# Mutations in an antibody Fv against alanine–tRNA ligase

Target, alanine–tRNA ligase from a marine sediment metagenome, possibly a single domain: MTDLIRDRLKSVVVVLGTVYENKPVFLAAVTPDLTARGYNAGEIVKRVAEVAGGGGGGKAGLAQAGGKHKDKLDEALRLVRKLV

Starting Fv, numbered sequentially along each chain: VH: EVQLVESGAEVKKPGASVKVSCKASGYTSGIKVITWVRQAPGQGLEWMGWIIPIIGMTNYAQRLQGRVTMTTDTSTSTAYMELRSLRSDDTAVYYCARIAFTSGSNYHGFYDPWGQGTLVTVSS VL: DIQMTQSPSSLSASVGDRVTITCRASQSVSNYLNWYQQKPGKAPKLLISAASNLASGVPSRFSGSGSGTDFTLTISSLQPDDFATYYCQQSYSYYDTFGQGTKLEIK

Backbone model:
């Protein structure tokens, strides 16, 4: 089932979050068709990390950012739904 | 102290496929992204694509679309790169590397560490 | 794709010389520019990230500068261990690209 779902979702924005060394870390990835339409993984992950007191950036297709407040991890990830 | 170890050298005929493995060990940091880069004899480095192992999301270089597949087995911490319909100009050393990011407010991706490289020779 | 052009393609220099290698991007990559060192038969090794950030364990005689389209790798006093090929790499666009490399030979 997972392989079939991934094959059908060729255009995607993904944001992953975890806690590393007591700080939240976020990774955003955007498929190339969406970057051609103006989606930017760097802007997404920057907005998400700001909720956790951090910042970030990166390239349109793949970017990482960090925060300061691990207790804000879930709140930061909930913002993704509003950005996409 | 992440280490990446690749599978052994391969000799293939045109039209065949090759699958190179890249096993990660000692990994303790963040979200992992694995990239593949090849280098033809006497030539420069050519980026092939990346994969995010935990979710299987990939991004391939445009000139390799349709011929390359990158996969992972998270239970063994191993990434794979398969190149199909091989041609003589696919002869190269194939490297895997981890994409890491600088710390601070502007995270910049870079490749560190690299695997030792896998020579794939395609000859008729 | 963003084209990365290195200059020179090769050069010879003596121990103690100051060496400068340049990398030009076909369009702005901001400071998303990395430098790698590769010795014969070995994998590339990161030297500099984000145009100017020296990687852990890299000697301070290496430095990087630049932003936008023009970037420079400098070795302030060349040592025998610096005999290698050097590659720049942009990580700005969706598709990463490398410069063609600069081979540094020591007399």
């Amino acid at each position: 089932m997972t392989d079939l779902i991934r094959d059908r979702l060729k255009s995607v924005v993904v944001v992953l979050g975890t806690v590393y060394e007591n700080k939240p870390v976020f990774l955003a990835a955007v498929t190339p068709d969406l970057t051609a339409r103006g989606y930017n993984a760097g802007e997404i992950v920057k907005r998400v990390a700001e909720v956790a007191g951090g910042g970030g950036g990166g390239k349109a297709g793949l970017a990482q950012a960090g925060g300061k407040h691990k207790d804000k991890l879930d709140e930061a990830l909930r913002l993704v739904r509003k950005l996409v | 102290e992440v280490q990446l170890v690749e599978s052994g050298a391969e000799v293939k005929k045109p039209g065949a496929s090759v699958k190179v493995s890249c096993k990660a060990s000692g990994y303790t940091s963040g979200i992992k992204v694995i990239t593949w880069v090849r280098q033809a004899p006497g030539q420069g480095l050519e980026w092939m694509g990346w994969i995010i192992p935990i979710i299987g999301m990939t991004n391939y270089a445009q000139r390799l679309q349709g011929r390359v597949t990158m996969t992972t087995d998270t239970s063994t911490s191993t990434a794979y790169m398969e190149l199909r319909s091989l041609r003589s100009d696919d002869t190269a050393v194939y490297y895997c590397a981890r994409i890491a990011f600088t710390s601070g407010s502007n995270y910049h991706g870079f490749y560190d560490p690299w695997g030792q490289g896998t020579l794939v020779t395609v000859s008729s | 794709d963003i084209q990365m052009t290195q200059s020179p393609s090769s050069l010879s220099a003596s121990v103690g010389d100051r060496v400068t290698i340049t990398c030009r991007a076909s369009q702005s990559v901001s400071n998303y520019l990395n430098w790698y060192q590769q010795k014969p038969g070995k994998a590339p090794k990161l030297l500099i990230s984000a145009a100017s950030n020296l990687a852990s364990g890299v000697p301070s005689r290496f430095s990087g500068s630049g932003s936008g389209t023009d970037f420079t790798l400098t070795i302030s006093s060349l040592q025998p261990d610096d005999f290698a090929t050097y590659y720049c790499q942009q990580s700005y666009s969706y598709y990463d690209t490398f410069g063609q490399g600069t081979k540094l030979e020591i007399k």

All structures and outcomes here are computed predictions, none confirmed by experiment.

## VH Thr28Val, Ile31Asn, Tyr107Phe and VL Tyr92Phe

Valine in place of VH Thr28, asparagine in place of VH Ile31 and phenylalanine in place of both VH Tyr107 and VL Tyr92 were together predicted to be detrimental. No reliable pose emerged. In the baseline, Ile31 in CDR-H1 lay against target Leu16, Thr18 and Leu27, and Tyr107 hydrogen-bonded to the target's Gly66 backbone; the other two only grazed the target. Polar asparagine may have suited that largely hydrophobic patch poorly, though no mutation was tested alone.

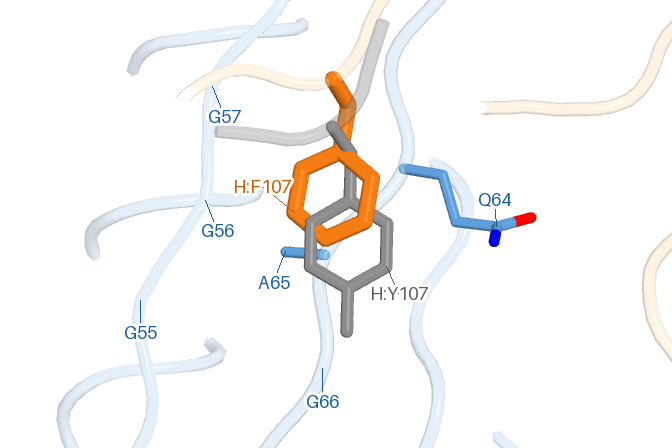
VH Tyr107Phe near target Gly56, Gln64 and Gly66, with the old side chain gray, the new one orange and target residues blue. Throughout, dashed lines are the polar contacts of just the one model drawn; only those that persist from model to model count as bonds in the text.

## VH Val33Phe

With phenylalanine in place of VH Val33, predicted binding deteriorated sharply. Valine had rested on Leu27 in a target strand, whereas the mutant could not be placed with confidence. The site probably had too little room for a ring.

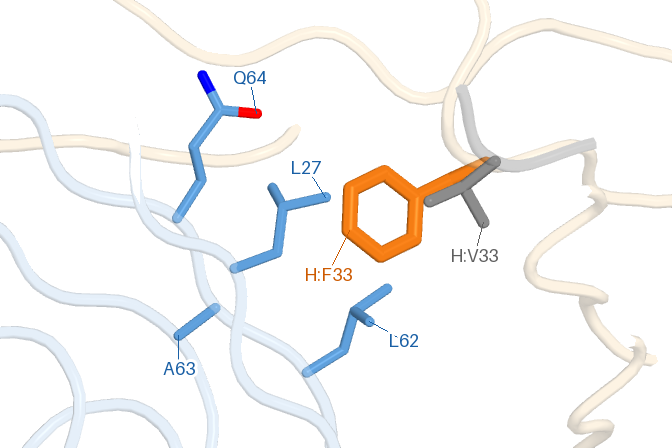
VH Val33Phe beside target Leu27 and Leu62.

## VH Ile52Pro, Ile55Tyr, Gly104Pro and VL Ser93Asp

For proline in place of VH Ile52 and Gly104, tyrosine in place of VH Ile55 and aspartate in place of VL Ser93, the prediction was strongly unfavorable. The pose became uncertain. The CDR-H2 isoleucines had covered target Val14, Leu16 and Leu27, while the other positions made only glancing contact. Disrupted hydrophobic packing or loops constrained by proline could have been responsible.

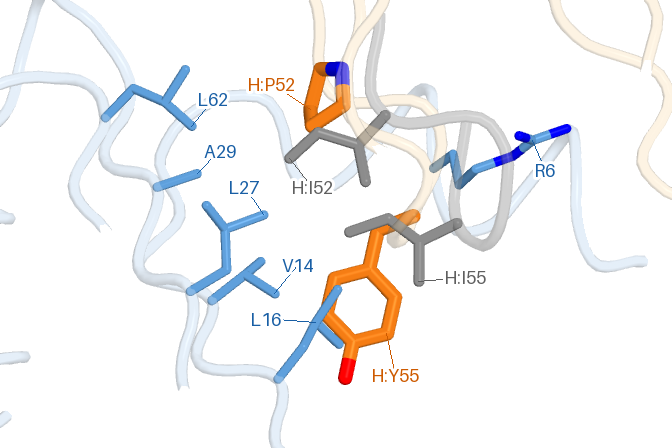
VH Ile55Tyr and Ile52Pro, laid onto the earlier pose, near target Val14, Leu16 and Leu27.

## VL Tyr32Asp

Aspartate in place of VL Tyr32 was predicted to be inconsequential. The CDR-L1 tyrosine had lain against target Gly58 and hydrogen-bonded to its backbone, and aspartate kept no lasting contact. Those interactions were apparently dispensable, and the baseline stayed unchanged.

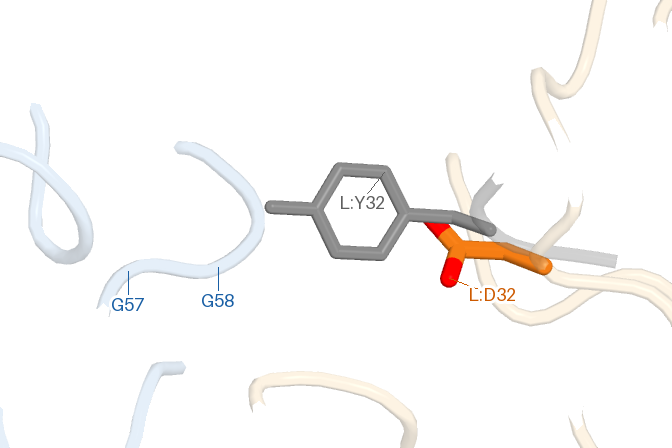
VL Tyr32Asp near target Gly57 and Gly58.

## VH Gly30Pro and Tyr107Gly

With proline in place of VH Gly30 and glycine in place of VH Tyr107, predicted binding improved, and this mutant became the baseline. Proline packed against target Thr18 and may have steadied CDR-H1. Glycine gave up the tyrosine's Gly66 hydrogen bond and its packing on target Gly56, Gln64 and Ala65. Meanwhile VH Tyr27 reached target Tyr20, and VH Val33 reached target Leu62. The Fv may have settled better overall, but neither mutation could be credited separately.

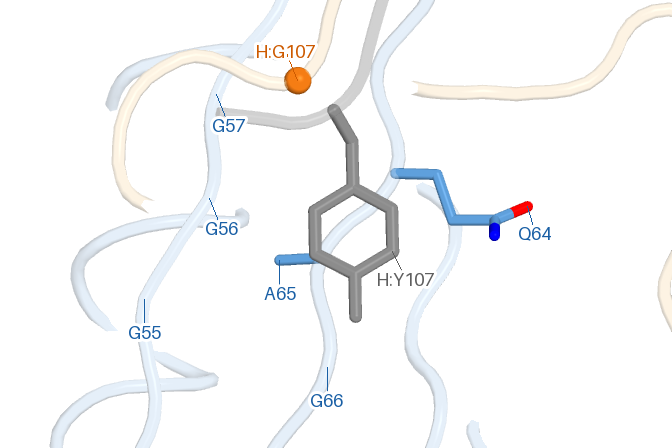
VH Tyr107Gly near target Gly56, Gln64, Ala65 and Gly66.

## VH Met57Glu, Ser105Lys, Gly107Asn and VL Ser93Gly

For glutamate in place of VH Met57, lysine in place of VH Ser105, asparagine in place of VH Gly107 and glycine in place of VL Ser93, the predicted effect was neutral. Glutamate formed a salt bridge with target Arg6 but lost methionine's packing on target Val14 and Ala29. Asparagine hydrogen-bonded to the target's Gly57 backbone, lysine remained peripheral, and glycine preserved a backbone bond to target Lys59. Polar gains may have offset lost packing. None was carried forward.

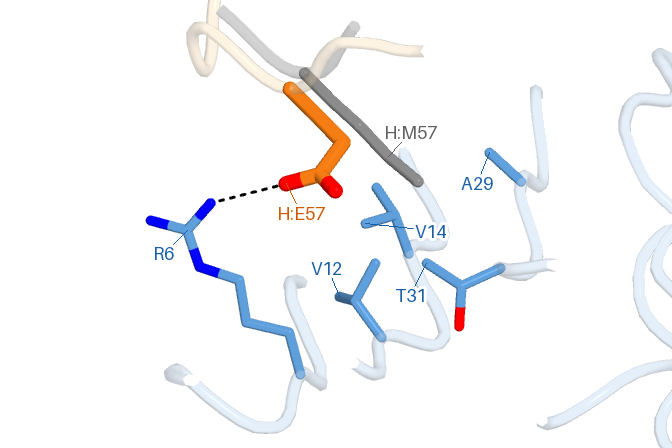
VH Met57Glu among target Arg6, Val12, Val14 and Ala29.

## VL Tyr92His

Histidine in place of VL Tyr92 made little predicted difference and was not retained. Both rings merely brushed target Lys59, so there was probably little to gain or lose.

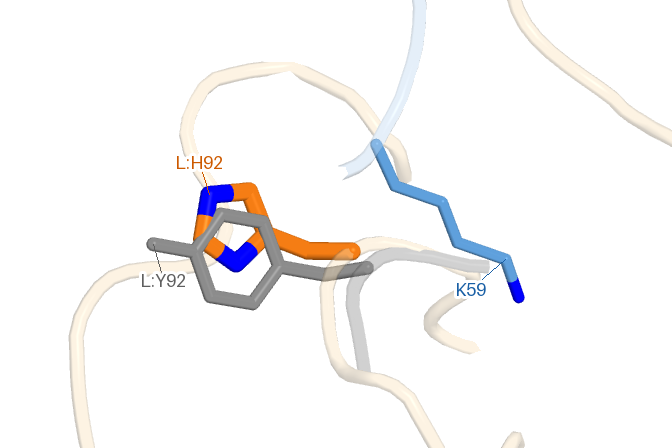
VL Tyr92His beside target Lys59.

## VL Tyr94Asp

With aspartate in place of VL Tyr94, predicted binding improved greatly, giving a new baseline. The CDR-L3 tyrosine had packed against target Thr31, Pro32 and Gly61. Aspartate kept the Pro32 contact and hydrogen-bonded to target Thr35 in the same helix, while VL Tyr95 also came to rest on Pro32. A short hydrogen-bond acceptor seemed to suit this helix better than a bulky ring.

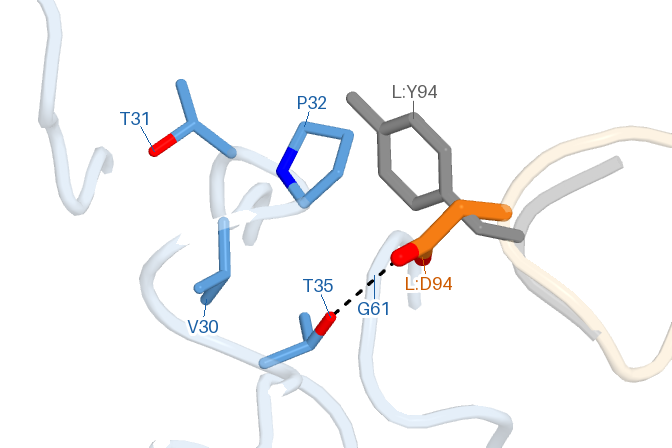
VL Tyr94Asp near target Thr31, Pro32, Thr35 and Gly61.

## VH Gly104Asn and VL Tyr95Lys

For asparagine in place of VH Gly104 and lysine in place of VL Tyr95, the prediction was unfavorable. Neither new residue held a steady contact, although VH Asn106 gained a backbone bond to target Gly58. Losing the tyrosine's packing on target Pro32 was one plausible cost. Another was losing a flexible CDR-H3 glycine that had skimmed target Gly55 and Gly56.

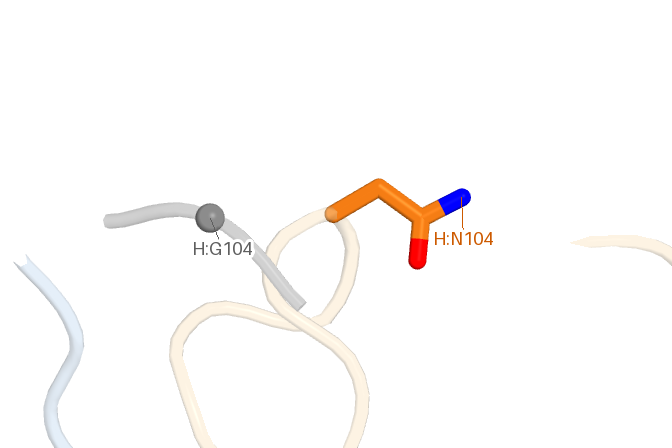
VH Gly104Asn, with the old binder laid onto the new pose and no target residue close enough to draw.

## VL Asp96Trp

Tryptophan in place of VL Asp96 was predicted to be severely detrimental. The salt bridge to target Lys59 vanished, and tryptophan found no stable partner. The backbone bonds from VL Ser91 and Ser93 to Lys59 also went, as did the bond from VL Tyr32 to target Gly58. New CDR-H3 contacts did not compensate. Aspartate had probably anchored the lysine and organized the VL contacts around it.

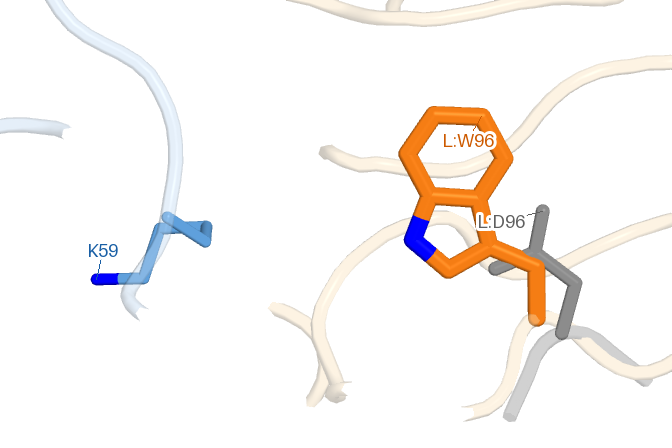
VL Asp96Trp beside target Lys59.

## VH Trp50Tyr, Ile55Gly and VL Tyr32Asp, Tyr95Trp

With tyrosine in place of VH Trp50, glycine in place of VH Ile55, aspartate in place of VL Tyr32 and tryptophan in place of VL Tyr95, predicted binding fell steeply. The exchanged rings at VH 50 and VL 95 still met target Leu62 and Pro32, respectively. Aspartate again lost contact, a change tolerated on an earlier baseline. Glycine abandoned target Val14 and Leu16, making it a likely but unproven cause, even though VH Ile54 took up contact with Leu16.

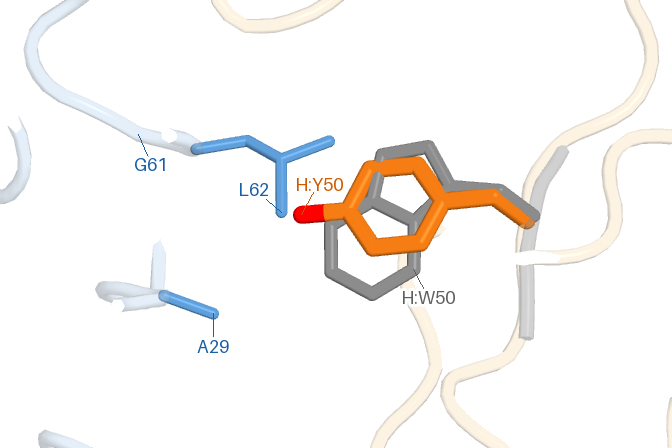
VH Trp50Tyr near target Ala29, Gly61 and Leu62.

## VH Ile31Leu, Asn106His, Gly109Ile and VL Tyr32Trp

For leucine in place of VH Ile31, histidine in place of VH Asn106, isoleucine in place of VH Gly109 and tryptophan in place of VL Tyr32, the prediction was favorable. This mutant became the baseline. Leucine kept isoleucine's contacts and extended to target Val25 and Phe26. In CDR-H3, two previously unengaged positions joined the interface: His106 bonded backbone to backbone with target Gly58, and Ile109 packed against target Lys59 and Leu62. Tryptophan still covered Gly58 and Lys59, without tyrosine's hydrogen bond. Broader hydrophobic packing could explain the gain, though individual contributions remained unresolved.

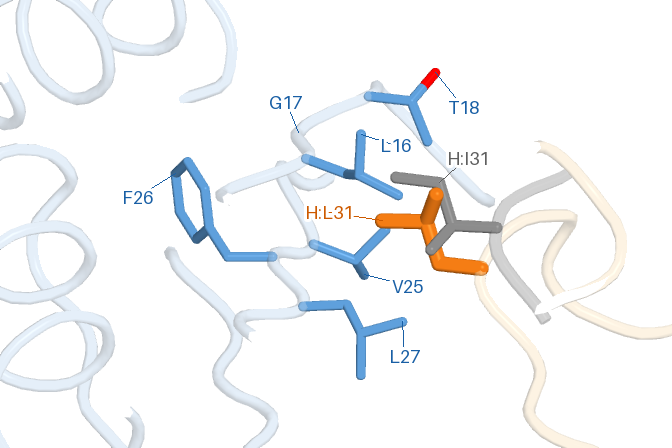
VH Ile31Leu against target Leu16, Thr18, Val25, Phe26 and Leu27.

## VH Tyr27Ile and Thr28Gln

Isoleucine in place of VH Tyr27 and glutamine in place of VH Thr28 were predicted to be inconsequential and were not kept. Isoleucine still met target Tyr20 but no longer Glu21, and glutamine lacked threonine's backbone bond to Tyr20. These contacts with the target's edge apparently contributed little.

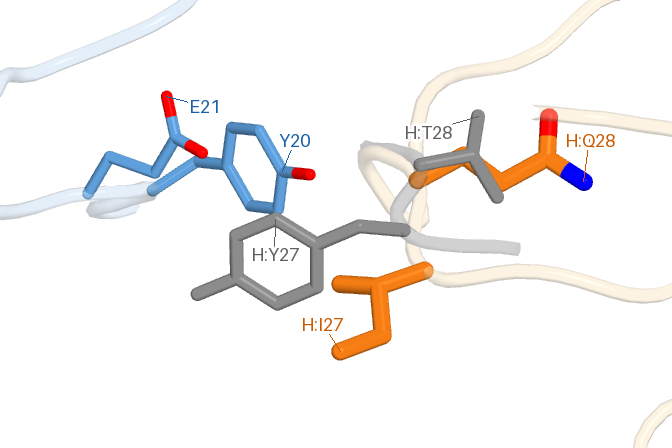
VH Tyr27Ile and Thr28Gln near target Tyr20 and Glu21.

## VH Ser29Ala, Gly107Ser and VL Ser91Trp, Tyr92His

With alanine in place of VH Ser29, serine in place of VH Gly107, tryptophan in place of VL Ser91 and histidine in place of VL Tyr92, predicted binding held steady, and the baseline stood. Alanine preserved contact with target Tyr20, serine packed on target Gly57, and histidine again only grazed target Lys59. Tryptophan traded a backbone bond to Lys59 for packing against it. Small gains and losses may have balanced.

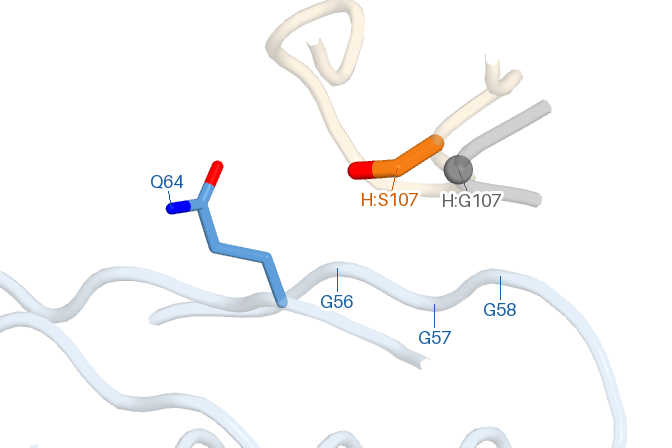
VH Gly107Ser near target Gly56, Gly57, Gly58 and Gln64.

## VH Tyr27Leu and Ser29Thr

For leucine in place of VH Tyr27 and threonine in place of VH Ser29, the prediction was neutral, and neither was retained. Leucine lost the contacts with target Tyr20 and Glu21, while threonine lay against Tyr20 as serine had. This end of CDR-H1 again appeared tolerant.

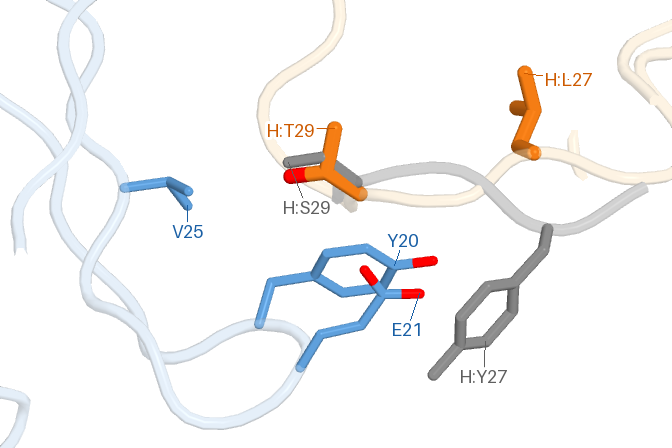
VH Ser29Thr and Tyr27Leu near target Tyr20, Glu21 and Val25.

## The resulting design and the target's preferences

The best design carried VH Pro30, Leu31, His106, Gly107 and Ile109 with VL Trp32 and Asp94. It had a confidently modelled interface and was predicted to bind far better than the starting Fv.

Its sequence: VH: EVQLVESGAEVKKPGASVKVSCKASGYTSPLKVITWVRQAPGQGLEWMGWIIPIIGMTNYAQRLQGRVTMTTDTSTSTAYMELRSLRSDDTAVYYCARIAFTSGSHGHIFYDPWGQGTLVTVSS VL: DIQMTQSPSSLSASVGDRVTITCRASQSVSNWLNWYQQKPGKAPKLLISAASNLASGVPSRFSGSGSGTDFTLTISSLQPDDFATYYCQQSYSDYDTFGQGTKLEIK

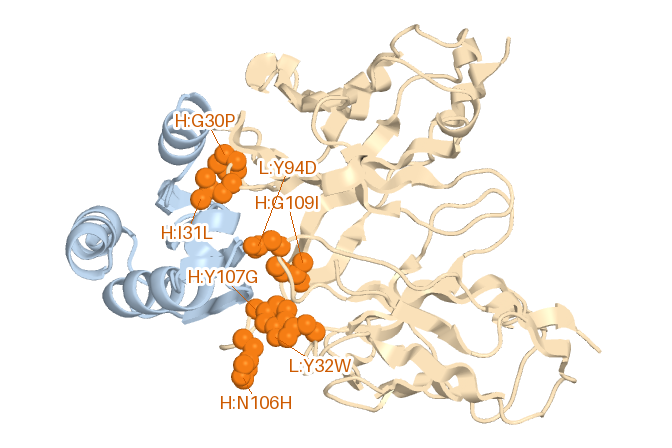
The final complex, with the target pale blue, the binder pale orange and side chains that differ from the start as orange spheres.

The predictions favored hydrophobic coverage of the target's strands, especially Val14, Leu16, Leu27 and Leu62. Aliphatic residues at VH 31, 33, 52, 55 and 109 supplied it, alongside VH Trp50 and the never-varied Phe101. They also favored two VL aspartates, Asp96 for a salt bridge with target Lys59 and Asp94 for a hydrogen bond with target Thr35, with VL Tyr95 resting on target Pro32. Small side chains sufficed at VH 107, facing the target's glycine-rich strand, and VH 27 to 29 and VL 32 and 92 tolerated some variation.

The clearest things to avoid were a bulky ring at VH 33 and tryptophan in place of VL Asp96. On weaker evidence from combined mutations, the predictions also disfavored a polar residue at VH 31, lysine at VL 95, and replacing VH Ile55 or Gly104.